Client: The target is a PaaI family thioesterase, with this sequence: MKETNSSILKLVGNDHFSTYCHIELLDVSPGYAKARMLISNEHLNGFGTVHGGAIFTLADFVFGSASTAHGRIAVAINCSIAYLKAAKQGYLTAEAKEIYIGYKLATYIVTITNEENEPIATFQGTAYRKGEKIEELIA

The starting minibinder is: SEEEYRRISRLLLSGYSAWENNKDLKASLKAFEEAFERASKLAAQGDEEGRELKTAAILGIQWLIRKANQ

Folding the sequences together gives this model.
């Protein structure tokens, strides 16, 4: 089976919202992705902790990367997140793992940890797998 | 192998220098993409240094695309 080619990297590199959030992809393969986000003041809510929306964005980014790395366009149809511990600084790391993949649907679990490997959040997402290939978007 | 690790490292350096010195998007991307492909084969075999080099190639491509979009 062919490994993920650079097409997924071009697609994620043009993700302007993840760029605004300072998210960096660290690894990607079909059904797997790992990324990190360096916390800055722009991620903080009014209490001085990382905004739940920023945490969601990081989780969604690895979920989308993992699902799309199979080569077909994949779009989120359901996502849920549980916030477990506040974070204030340093890197948050997200890791998406595939639980199930079928012709139309695939399901992922994402874990987000701090630099001490403490769980910050857990996320579950389901993607709808379209017939189109990601090369059609970047051509 | 140690030769393959050095080859991937040279590709990464070439990717950065092609953009830094010449703003040559095509050459830079080609070098990073080859580094990514080679490192991915090593990582798929469980080679930890290959995994680290794969990450470096991924970071290089992200950096390049973000620079080119500015």
């Amino acid at each position: 089976m062919k490994e993920t080619n650079s097409s997924i990297l071009k697609l994620v590199g043009n993700d302007h919202f993840s760029t605004y959030c300072h998210i960096e992809l660290l690894d990607v393969s079909p059904g797997y992705a790992k990324a990190r986000m360096l916390i800055s003041n722009e991620h903080l809510n009014g209490f001085g902790t990382v905004h739940g929306g920023a945490i969601f964005t990081l989780a969604d980014f690895v979920f989308g990367s993992a699902s799309t790395a199979h080569g077909r366009i994949a779009v989120a149809i359901n996502c849920s997140i549980a916030y477990l511990k506040a974070a204030k600084q340093g890197y948050l790391t997200a890791e998406a793992k595939e639980i199930y993949i079928g012709y139309k649907l695939a399901t992922y679990i994402v874990t987000i940890t701090n630099e001490e490997n403490e769980p910050i959040a857990t996320f579950q997402g389901t993607a709808y797998r379209k017939g189109e290939k990601i090369e059609e978007l970047i051509a | 192998s140690e030769e393959e690790y050095r080859r991937i490292s040279r590709l990464l350096l070439s990717g950065y220098s092609a953009w830094e010195n010449n703003k040559d998007l095509k050459a830079s991307l080609k070098a990073f993409e080859e580094a990514f492909e080679r490192a991915s084969k090593l990582a798929a075999q469980g080679d930890e240094e290959g995994r680290e080099l794969k990450t470096a190639a991924i970071l290089g491509i992200q950096w390049l695309i973000r620079k080119a979009n500015q």

Consultant: All structures here are computer models, and every effect on binding is predicted from them rather than measured.

Client: What happens with binder Ile65 to Phe? The isoleucine, on the third helix, rests against the target's Lys10 and Gly13.

Consultant: The variant scores above the starting design and becomes the incumbent. Phe65 keeps those contacts and reaches the target's Asn14. Glycine has no side chain, so a broad ring probably covers that exposed patch of helix better.

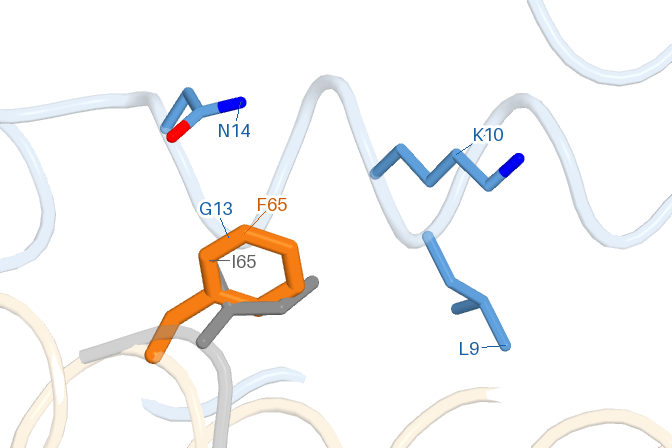
Ile65 to Phe, with the old side chain gray, the new one orange, and target Leu9, Lys10, Gly13 and Asn14 blue. Only one of the repeated predictions is pictured each time, with dashes for its possible hydrogen bonds; the discussion ignores those that don't recur across predictions.

Client: And Glu33 to Asp, on the binder's second helix? The glutamate forms a salt bridge with target Lys10.

Consultant: It scores below the incumbent. Asp33 still makes the bridge, so the contacts don't explain the drop, though a shorter side chain may pair less comfortably.

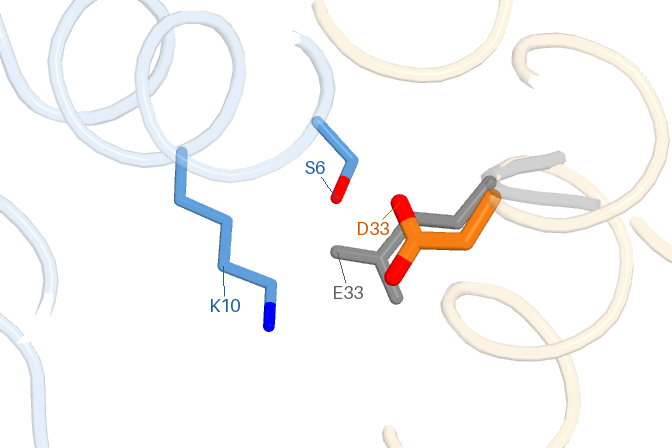
Glu33 to Asp, beside target Ser6 and Lys10.

Client: Take Glu37 to Asp with Lys54 to Gln. Glu37 sits near the target's like-charged Glu3. Lys54 forms a salt bridge with target Asp27 and hydrogen-bonds to Ser29 and the Val28 backbone.

Consultant: That pair scores far below the incumbent, and no reliable binding arrangement emerges. Neutral glutamine cannot form the salt bridge, a plausible cause, but neither mutation is isolated.

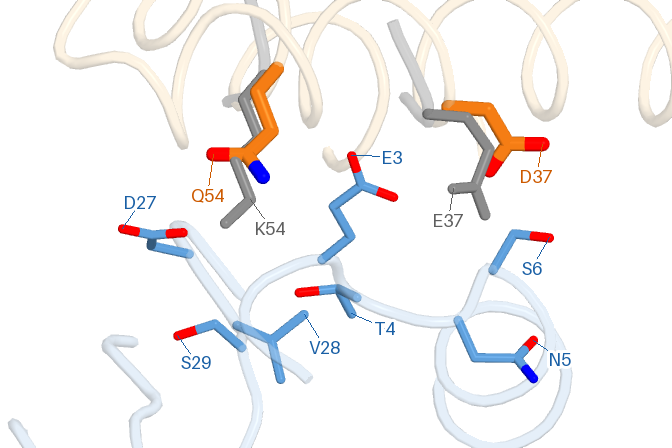
Lys54 to Gln and Glu37 to Asp, with target residues including Glu3, Asp27, Val28 and Ser29.

Client: What about Thr55 to Ile and Phe65 to Ala? Thr55 touches target Leu26 and hydrogen-bonds to its backbone, while Phe65 covers Lys10, Gly13 and Asn14.

Consultant: The result is below the incumbent, and the binder docks differently. Ile55 lies along target Leu25 through Val28, and Ala65 ends up against Gly71 and Ile134. Losing both the hydroxyl and the ring may leave too little to fix the original orientation.

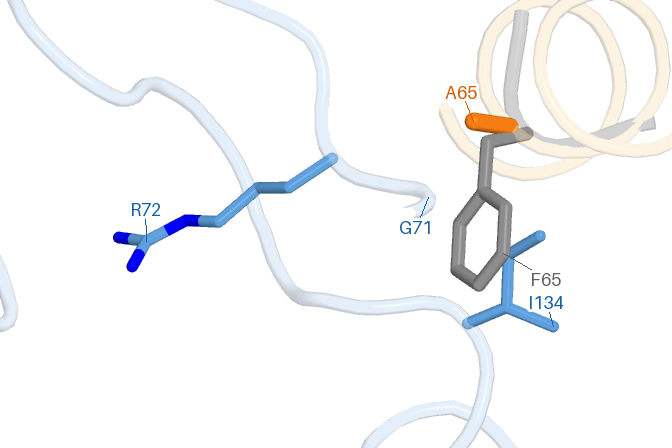
Phe65 to Ala near target Gly71, Arg72 and Ile134, with the old binder superimposed on the new pose.

Client: How does Ile58 to Val fare? This third-helix residue nestles against the target's Leu9, Leu25 and Asp27.

Consultant: It scores far below the incumbent, with no convincing placement on the target. Valine is only one carbon smaller, which suggests that this greasy spot between the target's helix and strand needs close filling.

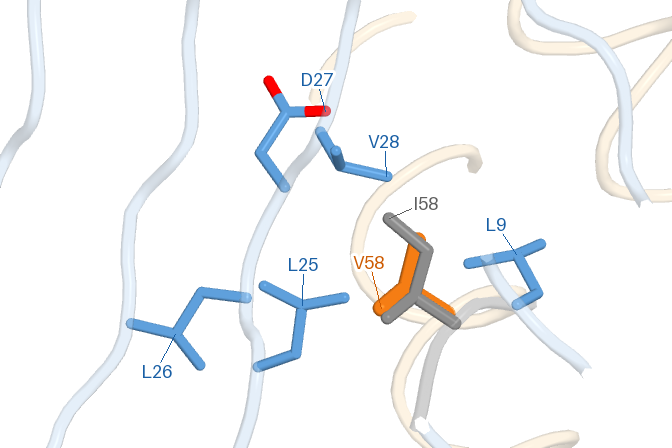
Ile58 to Val, among target Leu9 and Leu25 through Val28.

Client: Consider Ser40 to Thr with Gln62 to Leu. Ser40 grazes target Thr4. Gln62 touches target Val12, Glu24 and Leu25, and hydrogen-bonds to the Leu25 backbone.

Consultant: This variant falls far below the incumbent, and its position on the target is uncertain. Leucine cannot satisfy a strand's exposed backbone as an amide can, although Thr40 may share the blame.

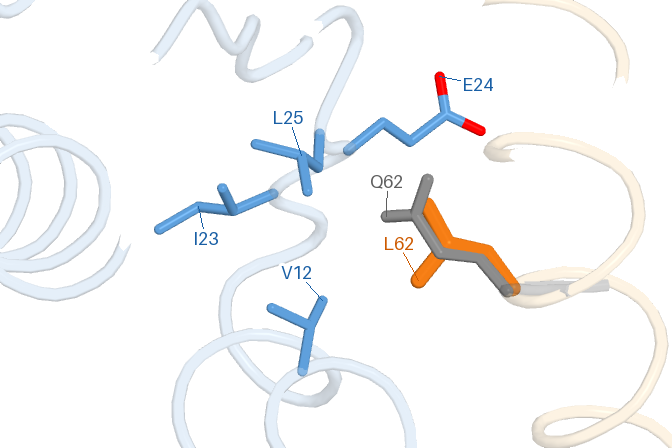
Gln62 to Leu near target Val12, Ile23, Glu24 and Leu25, with the variant superimposed on the earlier design's pose.

Client: And Lys54 to Arg with Arg66 to Gln? Lys54 engages the target's Asp27, Val28 and Ser29, and Arg66 leans on Thr19.

Consultant: Together they score far below the incumbent. Arg54 keeps the salt bridge and backbone bond and adds a bond to target Thr4, but loses the Ser29 bond and the packing against Asp27. Gln66 still touches Thr19. Arginine's bulkier tip may fit poorly, or the charge at 66 may matter.

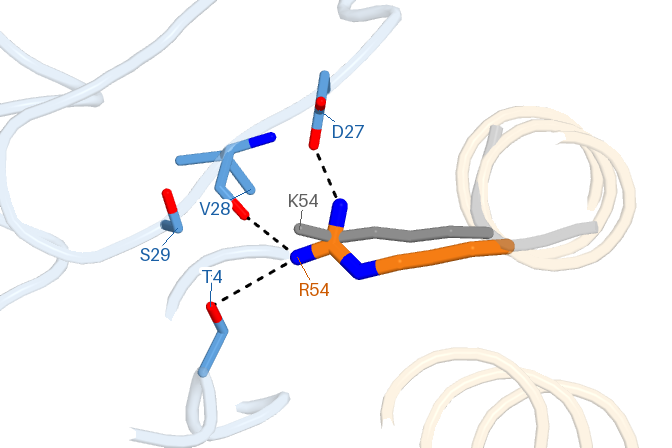
Lys54 to Arg, with target Thr4, Asp27, Val28 and Ser29.

Client: What of Ala56 to Glu with Ile61 to Val? Ala56 has no consistent target contact, and Ile61 touches target Leu9.

Consultant: The pair scores above the incumbent and replaces it. Val61 still meets Leu9, and Glu56 makes no lasting contact. Binder Leu29 now touches target Lys10, and Glu37 hydrogen-bonds to Ser6. The smaller valine may let the helices settle closer, but the credit cannot be divided.

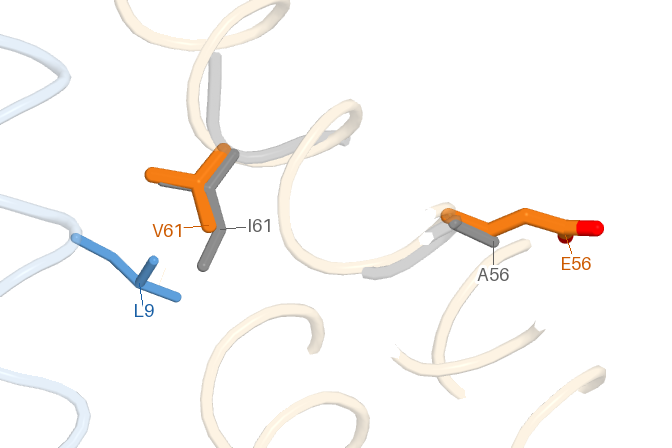
Ile61 to Val and Ala56 to Glu, with target Leu9.

Client: How about Ser14 to Glu? That serine, on the binder's first helix, has no regular partner on the target.

Consultant: It scores level with the incumbent, which stays. Glu14 finds no partner either, so the added charge probably goes unnoticed.

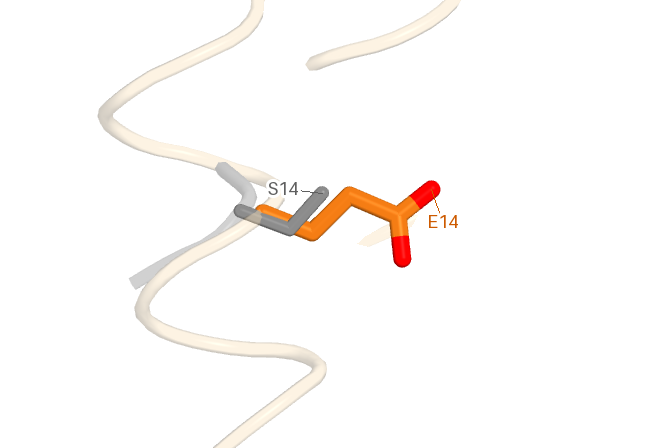
Ser14 to Glu, with no target residue near enough to show.

Client: And Phe36 to Pro? The ring projects from the second helix against the target's Thr4, Ser6, Leu9 and Val28.

Consultant: The score lands far below the incumbent's. Pro36 holds none of those contacts, and binder Leu29 and Glu33 both let go of target Lys10. Proline removes a large hydrophobic surface and probably distorts the helix, since it lacks a backbone NH.

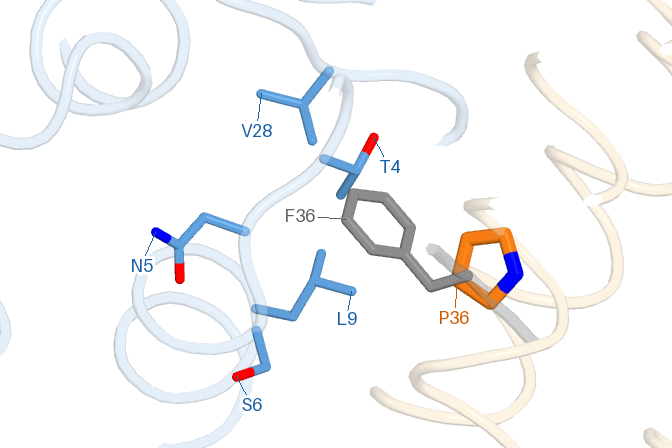
Phe36 to Pro, with target Thr4, Asn5, Ser6, Leu9 and Val28.

Client: What about Leu25 to Lys with Phe65 to Ile? Binder Leu25 makes no stable target contact, and Phe65 spans target Lys10, Gly13 and Asn14.

Consultant: They score below the incumbent. Lys25 stays out of the interface, and Ile65 touches only Gly13. Binder contacts with target Glu3, Ser6 and Val12 also lapse. This fits the earlier preference for a ring at 65, though Lys25 could contribute.

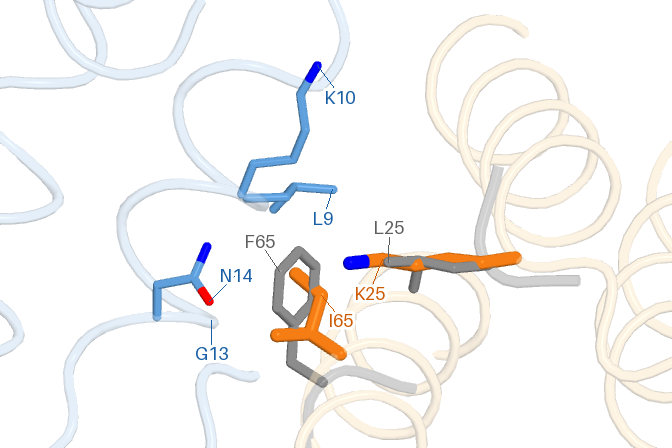
Phe65 to Ile and Leu25 to Lys, with target Leu9, Lys10, Gly13 and Asn14.

Client: Take Ser40 to Glu with Gln62 to Arg. Ser40 now just brushes target Glu3, and Gln62 holds the Leu25 backbone beside Val12 and Glu24.

Consultant: The variant scores far below the incumbent. Glu40 bonds to target Thr4, and Arg62 to Ser18 and the backbones of Val12 and Ile23. But the Leu25 bond is gone, as are the Glu33 bridge to target Lys10, the Phe36 contact with Ser6 and the Ile58 contact with Leu9. The longer side chains seem to gain their bonds by unseating the central contacts.

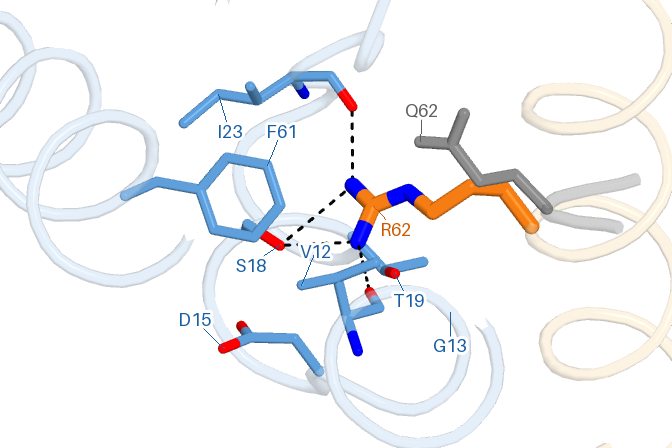
Gln62 to Arg, with target residues including Val12, Gly13, Ser18 and Ile23.

Client: What does Lys41 to Met do? The lysine lies against target Glu3.

Consultant: It scores about even with the incumbent and is not kept. Met41 only skims Glu3, suggesting that this contact with a target loop contributes little.

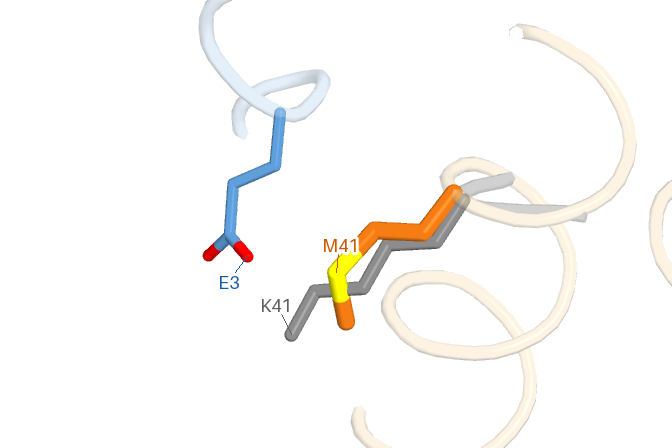
Lys41 to Met, beside target Glu3.

Client: And Lys41 to Ala with Ile58 to Val? Lys41 touches target Glu3, and Ile58 meets Leu9, Leu25 and Asp27.

Consultant: This combination scores below the incumbent. Ala41 loses Glu3, Val58 trades Asp27 for Leu26, and binder Arg66 loses a salt bridge to target Glu24. Valine at 58 is the likelier cause, since it also scores lower alone, though here the binder does find a pose.

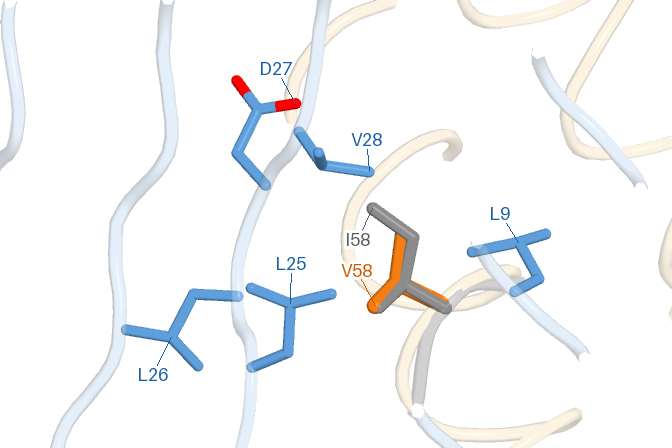
Ile58 to Val, with target Leu9, Leu25, Leu26, Asp27 and Val28.

Client: What about binder Leu13 to Lys with Leu25 to Phe? Neither leucine consistently touches the target.

Consultant: This scores above the incumbent and takes its place. Neither new residue makes a lasting target contact, but binder Ile58 gains one with target Leu26. The effect is presumably indirect, perhaps through the packing of the binder's own helices, and cannot be assigned to either mutation.

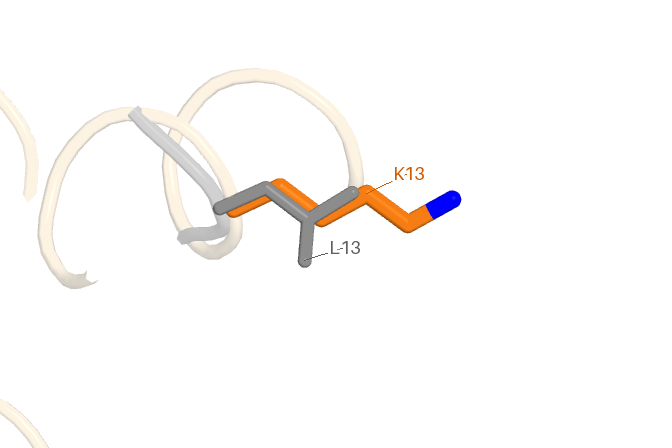
Leu13 to Lys, with no target residue close enough to appear.

Client: How does Glu37 to Tyr compare? The glutamate makes only faint contact with target Ser6.

Consultant: It scores on a par with the incumbent, which remains. Tyr37 reaches target Lys2, but packing against the end of the chain apparently adds little.

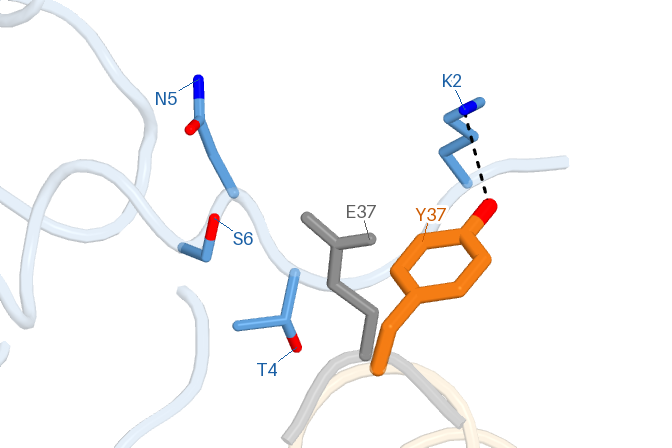
Glu37 to Tyr, with target Lys2, Thr4, Asn5 and Ser6.

Client: And Val61 to Ala with Phe65 to Met? Val61 touches target Leu9, and Phe65 lies across Lys10, Gly13 and Asn14.

Consultant: The pair comes in below the incumbent. Ala61 keeps Leu9, but Met65 reaches only Gly13. Binder Leu29 and Glu33 release target Lys10, and Ile58 loses Leu26. Flexible methionine probably covers less than the ring, and alanine may be too small.

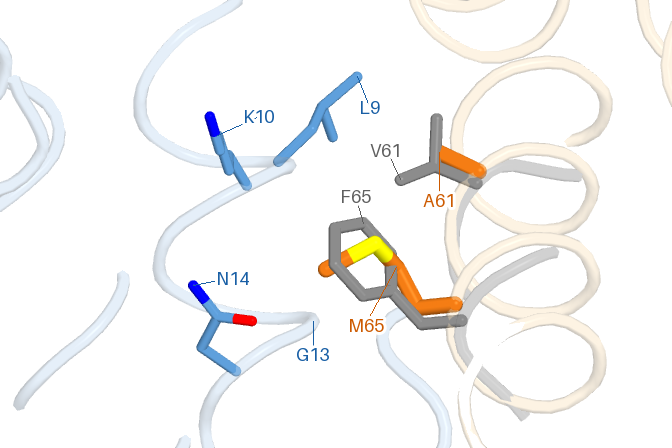
Phe65 to Met and Val61 to Ala, with target Leu9, Lys10, Gly13 and Asn14.

Client: Which design is best overall?

Consultant: It carries Leu13 to Lys, Leu25 to Phe, Ala56 to Glu, Ile61 to Val and Ile65 to Phe. It scores far above the start, with a confidently predicted interface, and its sequence is: SEEEYRRISRLLKSGYSAWENNKDFKASLKAFEEAFERASKLAAQGDEEGRELKTEAILGVQWLFRKANQ

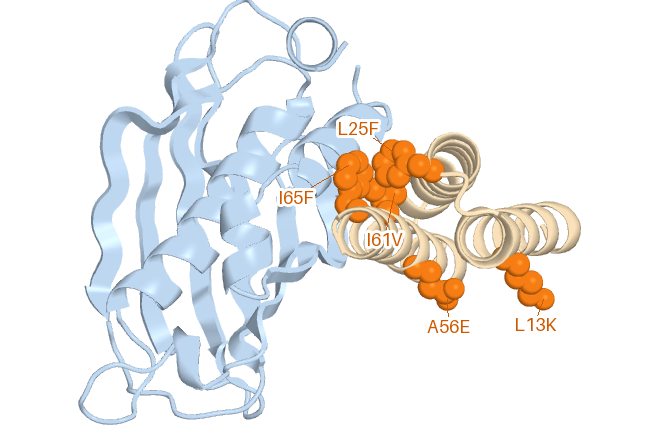
The final complex, with the target pale blue, the binder pale orange, and side chains that differ from the start as orange spheres.

Client: What does this target want from a binder?

Consultant: The predictions favor close hydrophobic packing around the target's Leu9, using binder Phe36, Ile58 and a modest side chain such as valine at 61. They also favor an aromatic ring at 65 over target Gly13, and a glutamate at 33 paired with target Lys10.

Along the target's strand, the favored design places Lys54 against Asp27 and Arg66 by Glu24, while Thr55 and Gln62 hydrogen-bond to the backbones of Leu26 and Leu25. The evidence for these polar residues comes from paired mutations, so it is less certain.

Binder positions 14, 37 and 41 look tolerant. The predictions argue against proline at 36, smaller side chains at 33, 58 or 65, and new hydrogen bonds that come at the expense of the central packing.